# Designing a nanobody against a Blastocystis SKP1 component

Our target is the SKP1 component POZ domain-containing protein of Blastocystis hominis.

Target sequence: MQPQEGVETIKIISSDNKEFVVEKKIAFMSELIKHLYDVSPETSREIVVPDVSGDILGRVILFCSHHCDNPMPEIEKPLKSNKMEENVDKWDADFIDLEDSVLYQIVTASNYLMIQSLLDLAYP

Starting nanobody, numbered sequentially along the chain: DVQLVESGGGLVQPGGSLRLSCAASESISRNLIMAWYRQGPGEQRELVAVIRSPDFTQYADSVKGRFTISRDNAKNMVYLLMSNLRPEDTAVYYCNRLKRGPWGQGTQVTVSS

Folding the sequences together gives this model.
């Protein structure tokens, strides 16, 4: 995922110092980033996300990129099936088909970044 | 739900200082993102300061350099130190989580001679 020239971007930095230059519309899937930007755009050009590794942050950004122009449908609760592909689109089901330790880290990251759709997907 | 009680407001002269406190009814973890808002007469509530884990802070341009947000997780307290106060800082000040829960009553700050 590479940002286009002339498009406003935000640099998001993981706890292990991996840098992700992300288009503003993608970054704004995070309510945290959106609020920080609204309060001070200059200091929000670079945002450090503590306790989130580059691997997890990259996965979160992938989710945001996928859904920024195509919002994830609301997930009906209680779930109709214990097979996630029967409750959500295949892309979303594949996205969270992960080991529990990775999934926990995505839950933690989505809660910190205030990405409600990802939190709903990862913690049904 | 975490209940939040603001205190420390009052009447001060221009150029003065005040320290606002926000007491939480439940433990505040290091990962909780806390904020101070204010609402002046006839104005909408605006975000003025944010503190997020571990101790990253950000401020509205109108208060940058004059206000300092801090927290003490052991005491479940969030603070706003306001220095060099101006009449336009007159407002009811509220603390809340950035994710927003119910608003408290707030604490009135009045800057007037």
């Amino acid at each position: 995922m590479q940002p286009q020239e002339g498009v406003e971007t935000i640099k998001i930095i993981s706890s292990d110092n991996k840098e992700f230059v992300v288009e503003k519309k993608i970054a704004f899937m995070s309510e945290l980033i959106k609020h920080l930007y609204d309060v001070s755009p200059e200091t929000s050009r670079e945002i450090v996300v503590p306790d989130v590794s580059g691997d997890i942050l990259g996965r979160v950004i992938l989710f945001c990129s996928h859904h920024c122009d195509n919002p994830m449908p609301e997930i009906e609760k209680p779930l109709k099936s214990n097979k996630m592909e029967e409750n959500v689109d295949k892309w979303d089901a594949d996205f969270i088909d992960l080991e529990d330790s990775v999934l926990y880290q995505i839950v933690t990251a989505s809660n910190y970044l205030m990405i409600q759709s990802l939190l709903d997907l990862a913690y049904p | 739900d975490v209940q939040l009680v603001e205190s420390g407001g009052g009447l001060v002269q221009p150029g003065g200082s005040l320290r606002l406190s926000c007491a939480a009814s439940e433990s505040i973890s290091r990962n909780l993102i806390m904020a101070w808002y204010r609402q002046g007469p006839g104005e909408q509530r605006e975000l003025v300061a944010v503190i997020r884990s571990p101790d990253f802070t950000q401020y509205a341009d109108s208060v940058k350099g004059r206000f300092t947000i801090s927290r003490d997780n052991a005491k479940n307290m969030v603070y706003l130190l306001m220095s060099n106060l101006r009449p336009e800082d007159t407002a009811v000040y509220y603390c809340n989580r950035l994710k927003r829960g119910p608003w408290g009553q707030g604490t009135q700050v009045t800057v007037s001679s």

Every structure and outcome here is a computed prediction, and none has been tested in the lab.

## 1. I33R and P54M

We begin with I33R and P54M. The binder's I33, in CDR1, rests against target L32, while its P54, in CDR2, meets target P50. Relative to the parent, our starting design, this candidate is predicted to be a much poorer binder. No reliable pose emerges. Both substitutions put long, flexible side chains at compact nonpolar contacts, so either could be responsible.

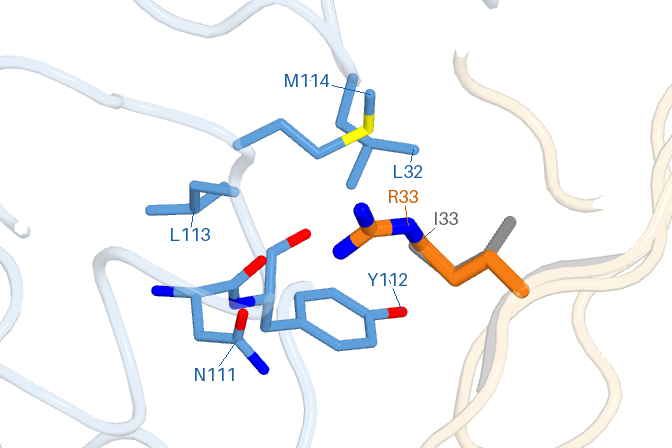
I33R laid onto the parent's pose near target L32, Y112 and M114, with the old side chain gray, the new one orange and target residues blue. These views use one predicted model apiece and draw its polar contacts as dashes; the discussion ignores those that don't recur across predictions.

## 2. V50W and Y59D

Next come V50W and Y59D, both in CDR2. V50 touches the target's helical L36, and Y59 only grazes target V39 and S40. Predicted recognition is far poorer than in the parent. The model cannot place this binder with confidence. Tryptophan may crowd the helix, or losing the tyrosine may unsettle the nanobody.

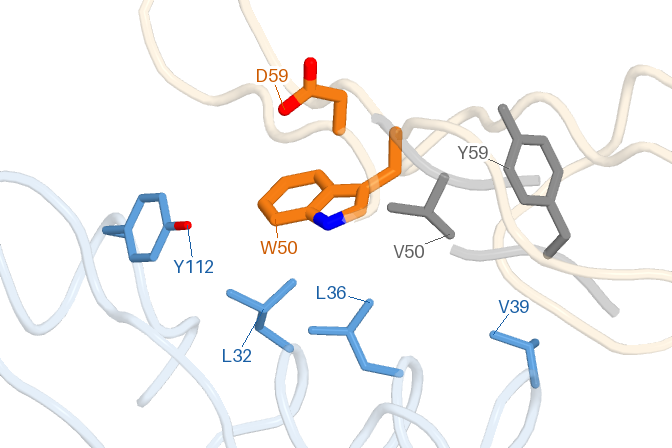
V50W and Y59D near target L32, L36 and V39.

## 3. P54A and Y59V

P54A replaces the proline against target P50, and Y59V the tyrosine at the interface's edge. Honestly, this mutant looks like a big step backward in the predictions. Its pose is uncertain. Proline restricts the backbone, so alanine might loosen CDR2, though Y59V could matter as much.

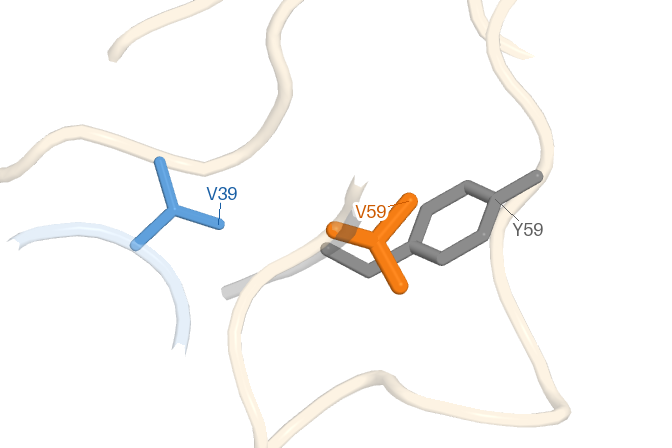
Y59V beside target V39.

## 4. R52H and Y59H

Now we pair R52H with Y59H at that same edge. The binder's R52 lies against target L32 and L36, and hydrogen-bonds to Y112 and the backbone of V48. These substitutions are expected to make a far weaker binder than the parent. No dependable pose results. Histidine probably lacks the reach to do arginine's jobs, but we cannot separate the two changes.

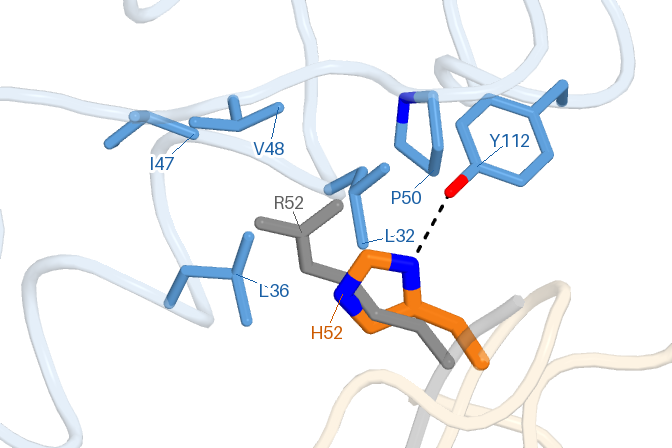
R52H among target L32, L36, V48 and Y112.

## 5. I33Y and L98D

I33Y alters the contact with target L32, and L98D alters a CDR3 leucine touching target H35 and M114. In this variant, modelled recognition falls far below the parent's. The binder finds no clear placement. Tyrosine may be too bulky, and aspartate would pay to shed its water against methionine.

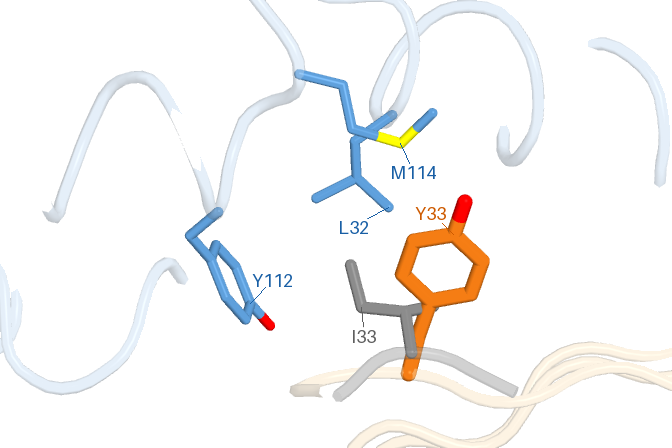
I33Y laid onto the parent's pose near target L32, Y112 and M114.

## 6. S53M and L98G

Here we have S53M and L98G. The backbone of the binder's S53 hydrogen-bonds to target Y112, and L98 covers H35 and M114. The computed result looks like a major setback. We get no trustworthy pose. Glycine removes the leucine's packing surface, while methionine might displace the CDR2 backbone.

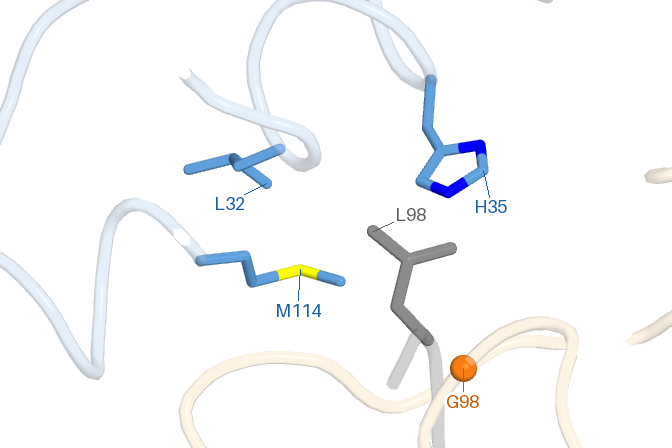
L98G laid onto the parent's pose near target L32, H35 and M114.

## 7. V50I and R52L

V50I adds a carbon beside target L36, and R52L replaces the arginine bridging V48 and Y112. Against the parent, the pair is predicted to bind much more poorly. The pose is unresolved. Leucine's side chain cannot hydrogen-bond, which makes it the likelier cause.

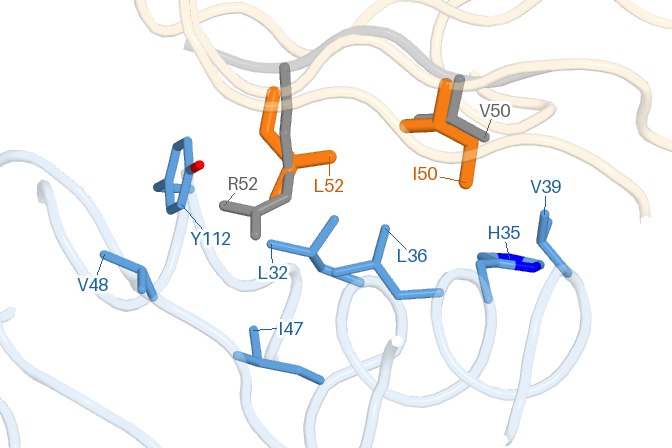
R52L and V50I near target L36, V39, V48 and Y112.

## 8. I33D and R52G

I33D and R52G change two binder residues that both touch target L32. Recognition is computed to be far worse than the parent's. No convincing complex forms. Plausibly, a charge beside that leucine and the loss of the whole arginine side chain both hurt.

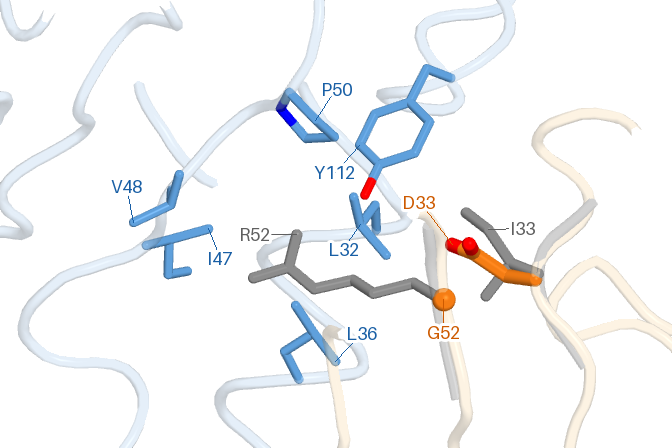
I33D and R52G laid onto the parent's pose near target L32, L36, V48 and Y112.

## 9. V50I and F56Y

V50I returns, now with F56Y. V50 touches target L36, and F56, also in CDR2, touches the strand residue V48. This mutant looks like a predicted improvement. I50 reaches H35 and V39 as well as L36, and Y56 adds P50, although the binder's Q58 loses its hydrogen bond to target S44. Modest enlargement seems to fill space at both sites. We carry both substitutions forward as the new parent.

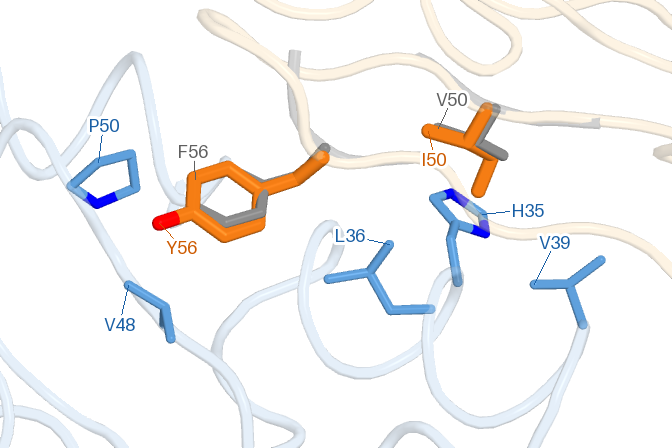
V50I and F56Y against target H35, L36, V39, V48 and P50.

## 10. L98T and K99Y

In CDR3 we try L98T and K99Y. L98 contacts target H35 and M114, and K99 now touches H35. Relative to the parent, these make a far poorer predicted binder. T98 keeps only M114, Y99 stays on H35, and the binder's K64 loses its hydrogen bond to target S40. New hydrogen bonds join binder Y37 to H35 and Q58 to S44, and binder R100 forms a salt bridge with E31. Those gains apparently cannot compensate, perhaps because threonine covers less of the helix.

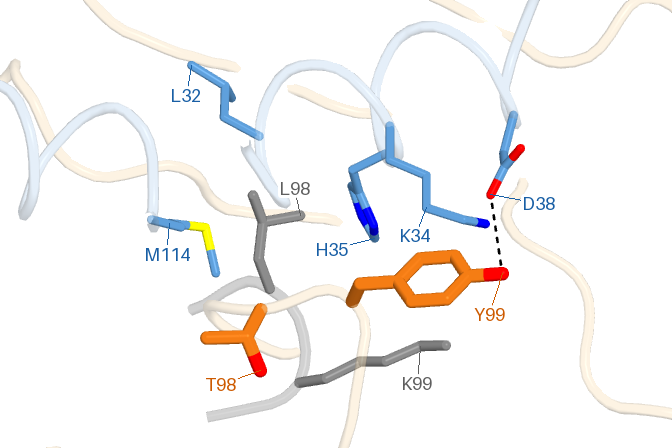
L98T and K99Y near target L32, H35 and M114.

## 11. L32I and Y56L

The next candidate carries L32I and Y56L. This L32 is the binder's own, in CDR1, touching target Y112; Y56 spans V48 and P50. Predicted recognition is about equal to the parent's. I32 makes no lasting contact, L56 retains only P50, and the binder's P54 slips off P50. These contacts seem to have some slack. We keep the parent.

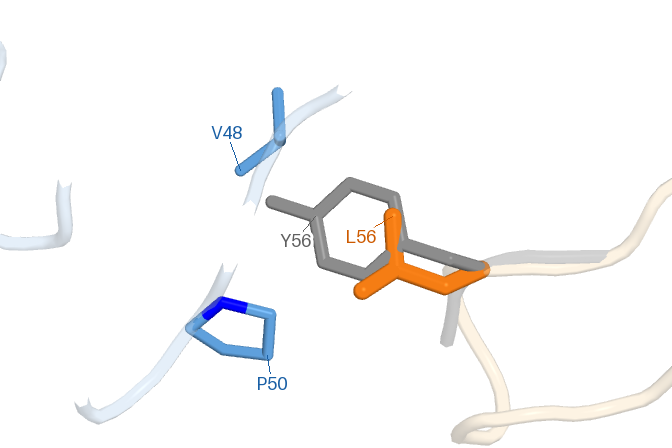
Y56L beside target V48 and P50.

## 12. R52D and Q58F

R52D reverses the charge between target V48 and Y112, and Q58F replaces a CDR2 glutamine lying on target L36. Frankly, the prediction looks like a long step backward. The binder has no settled position. Aspartate is short and cannot donate arginine's hydrogen bonds, and phenylalanine may add crowding.

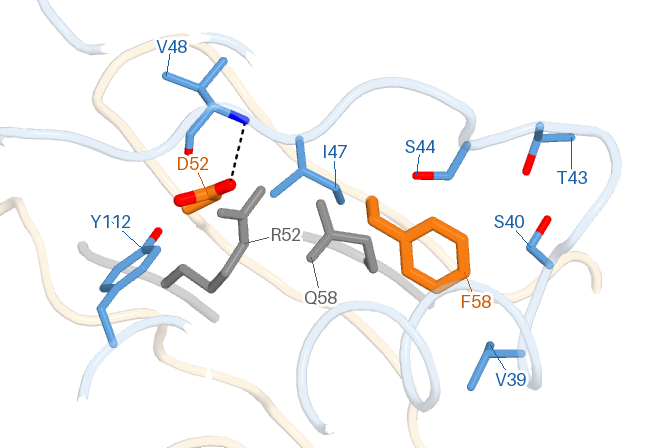
R52D and Q58F near target S40, S44, V48 and Y112.

## 13. L32F and R52K

L32F and R52K change two binder residues that contact target Y112. Together they are expected to bind much worse than the parent. No reliable pose appears. Lysine keeps the charge but lacks arginine's flat hydrogen-bonding group, so charge alone may not suffice, though phenylalanine could also interfere.

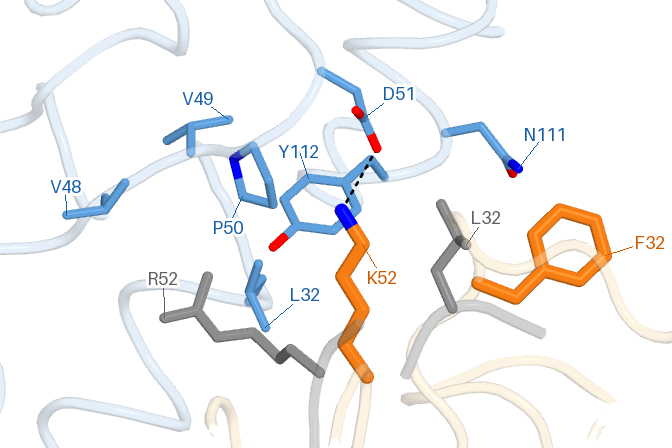
R52K and binder L32F near target V48, P50 and Y112.

## 14. I33P and R100E

Now consider I33P, against target L32, and R100E, at a CDR3 arginine touching M114. In this variant, predicted recognition improves over the parent. P33 keeps its contact, E100 has no persistent partner, and the backbone of binder L98 gains a hydrogen bond to H35. Binder L32 leaves Y112, and Y56 leaves P50. Compact, nonpolar proline may stiffen CDR1, but neither substitution is tested alone. Both pass into the new parent.

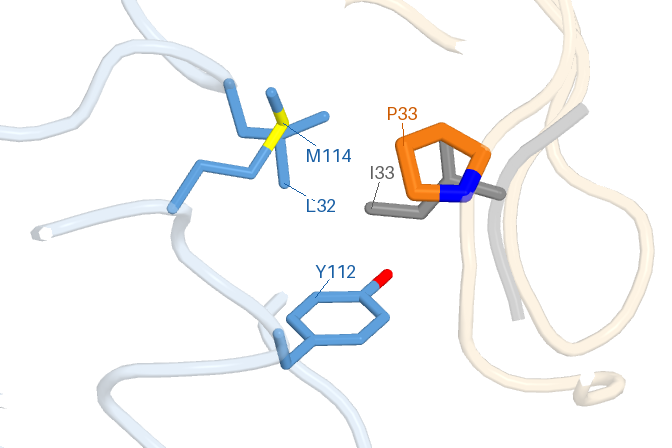
I33P near target L32, Y112 and M114.

## 15. R30S and K99D

R30S changes a CDR1 residue with no stable target contact, and K99D changes one that now just brushes M114. This mutant looks like a step forward in the model. S30 remains unengaged, D99 settles against M114, and Y56 regains P50, while L98 loses its backbone hydrogen bond. These shifts do not clearly explain the gain. This candidate becomes the parent.

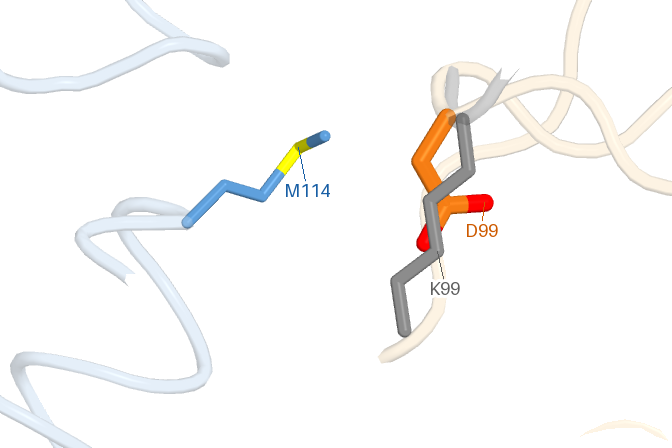
K99D beside target M114.

## 16. R52W and Y59T

R52W replaces the arginine bonded to target V48 and Y112, and Y59T the tyrosine skimming V39 and S40. Compared with the parent, this is a much poorer predicted binder. Yet W52 still touches target L32 and L36 and hydrogen-bonds to Y112 and the V48 backbone, while T59 stays peripheral. Despite new contacts elsewhere, binder S53 loses its bond to Y112, P54 leaves P50, and D99 leaves M114. The bulky ring may push its neighbors out of place.

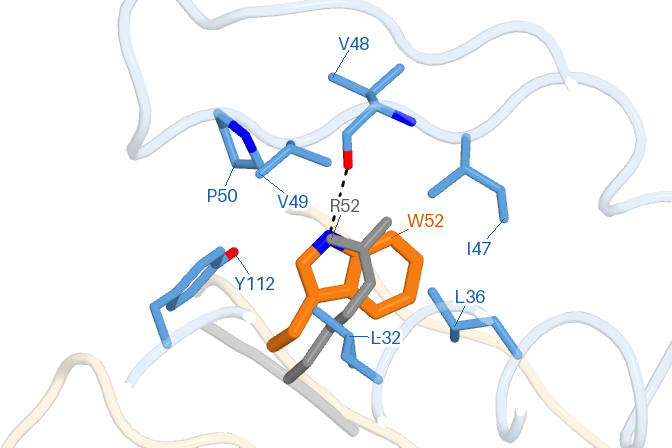
R52W among target L32, L36, V48, P50 and Y112.

## 17. R52N and P54G

R52N shortens that same arginine, and P54G replaces the proline against target P50. Modelled recognition drops far below the parent's. The placement is uncertain. Asparagine probably cannot span the site, and glycine may leave CDR2 too flexible.

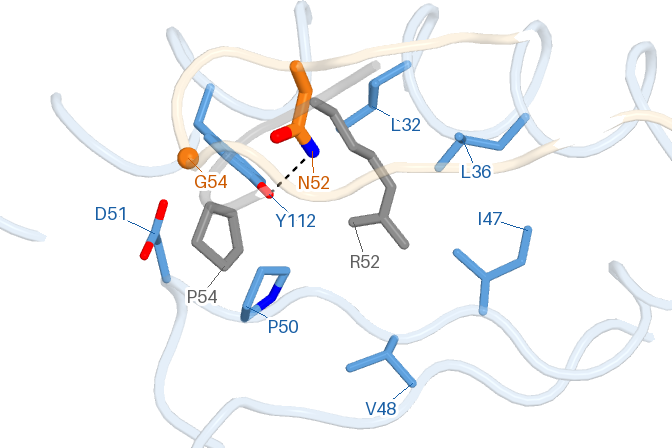
R52N and P54G near target V48, P50 and Y112.

## 18. L98H and D99H

L98H and D99H change the CDR3 residues touching target H35 and M114, respectively. Honestly, this looks like a large predicted loss. No dependable pose is found. A polar ring may substitute badly for leucine, though the second histidine could contribute.

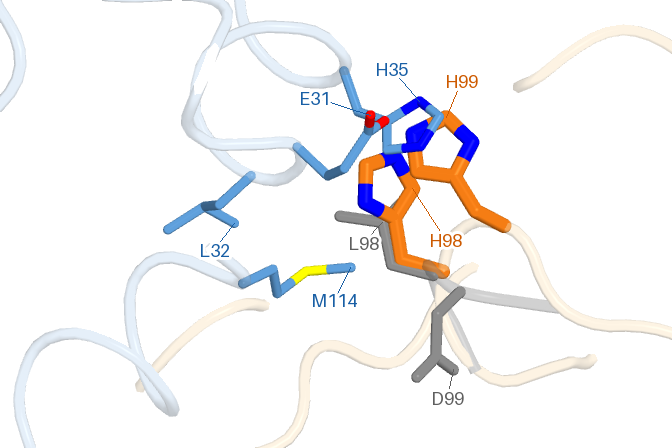
L98H and D99H laid onto the parent's pose near target E31, H35 and M114.

## 19. P54T and Y59F

P54T changes the contact with target P50, and Y59F removes a hydroxyl near V39 and S40. Relative to the parent, the pair is predicted to bind far more weakly. T54 makes no lasting contact, and F59 remains marginal. Binder S53 loses its bond to Y112, and L98 replaces D99 on M114. Losing proline may reshape CDR2, although Y59F is not cleared.

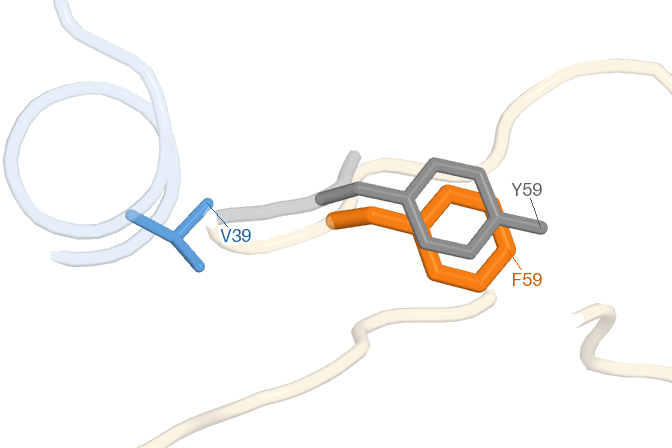
Y59F beside target V39.

## What this target wants

Our best design is candidate 15, carrying R30S, I33P, V50I, F56Y, K99D and R100E. It has a confidently modelled interface and is predicted to bind far better than the start.

Final sequence: DVQLVESGGGLVQPGGSLRLSCAASESISSNLPMAWYRQGPGEQRELVAIIRSPDYTQYADSVKGRFTISRDNAKNMVYLLMSNLRPEDTAVYYCNRLDEGPWGQGTQVTVSS

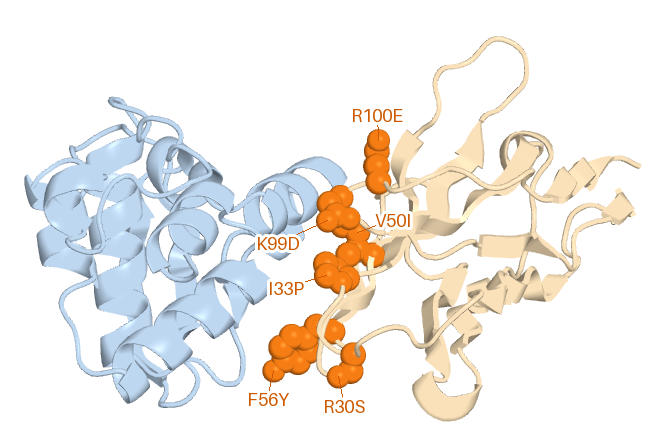
The final complex, with the target pale blue, the binder pale orange and side chains that differ from the start as orange spheres.

The predictions favor an interface built around CDR2. Keep R52, whose long side chain lies on target L32 and L36 while bonding to V48 and Y112. Keep its neighbors too: S53 for its backbone bond to Y112, and P54 against P50.

Around them, the predictions favor moderately sized nonpolar residues: P33 on target L32, framework L47 on V39, I50 across H35, L36 and V39, and L98 on H35. Y56 covers V48 and P50, with leucine apparently tolerated, and Q58 hydrogen-bonds to T43 and S44. S30, D99 and E100 accompany predicted gains, for unclear reasons.

Avoid bulk or charge at binder position 33, tryptophan at 50, and replacing R52, P54, L98 or even the peripheral Y59. Every such candidate fares much worse in the predictions, but because substitutions always come in pairs, blame for any single one remains an inference.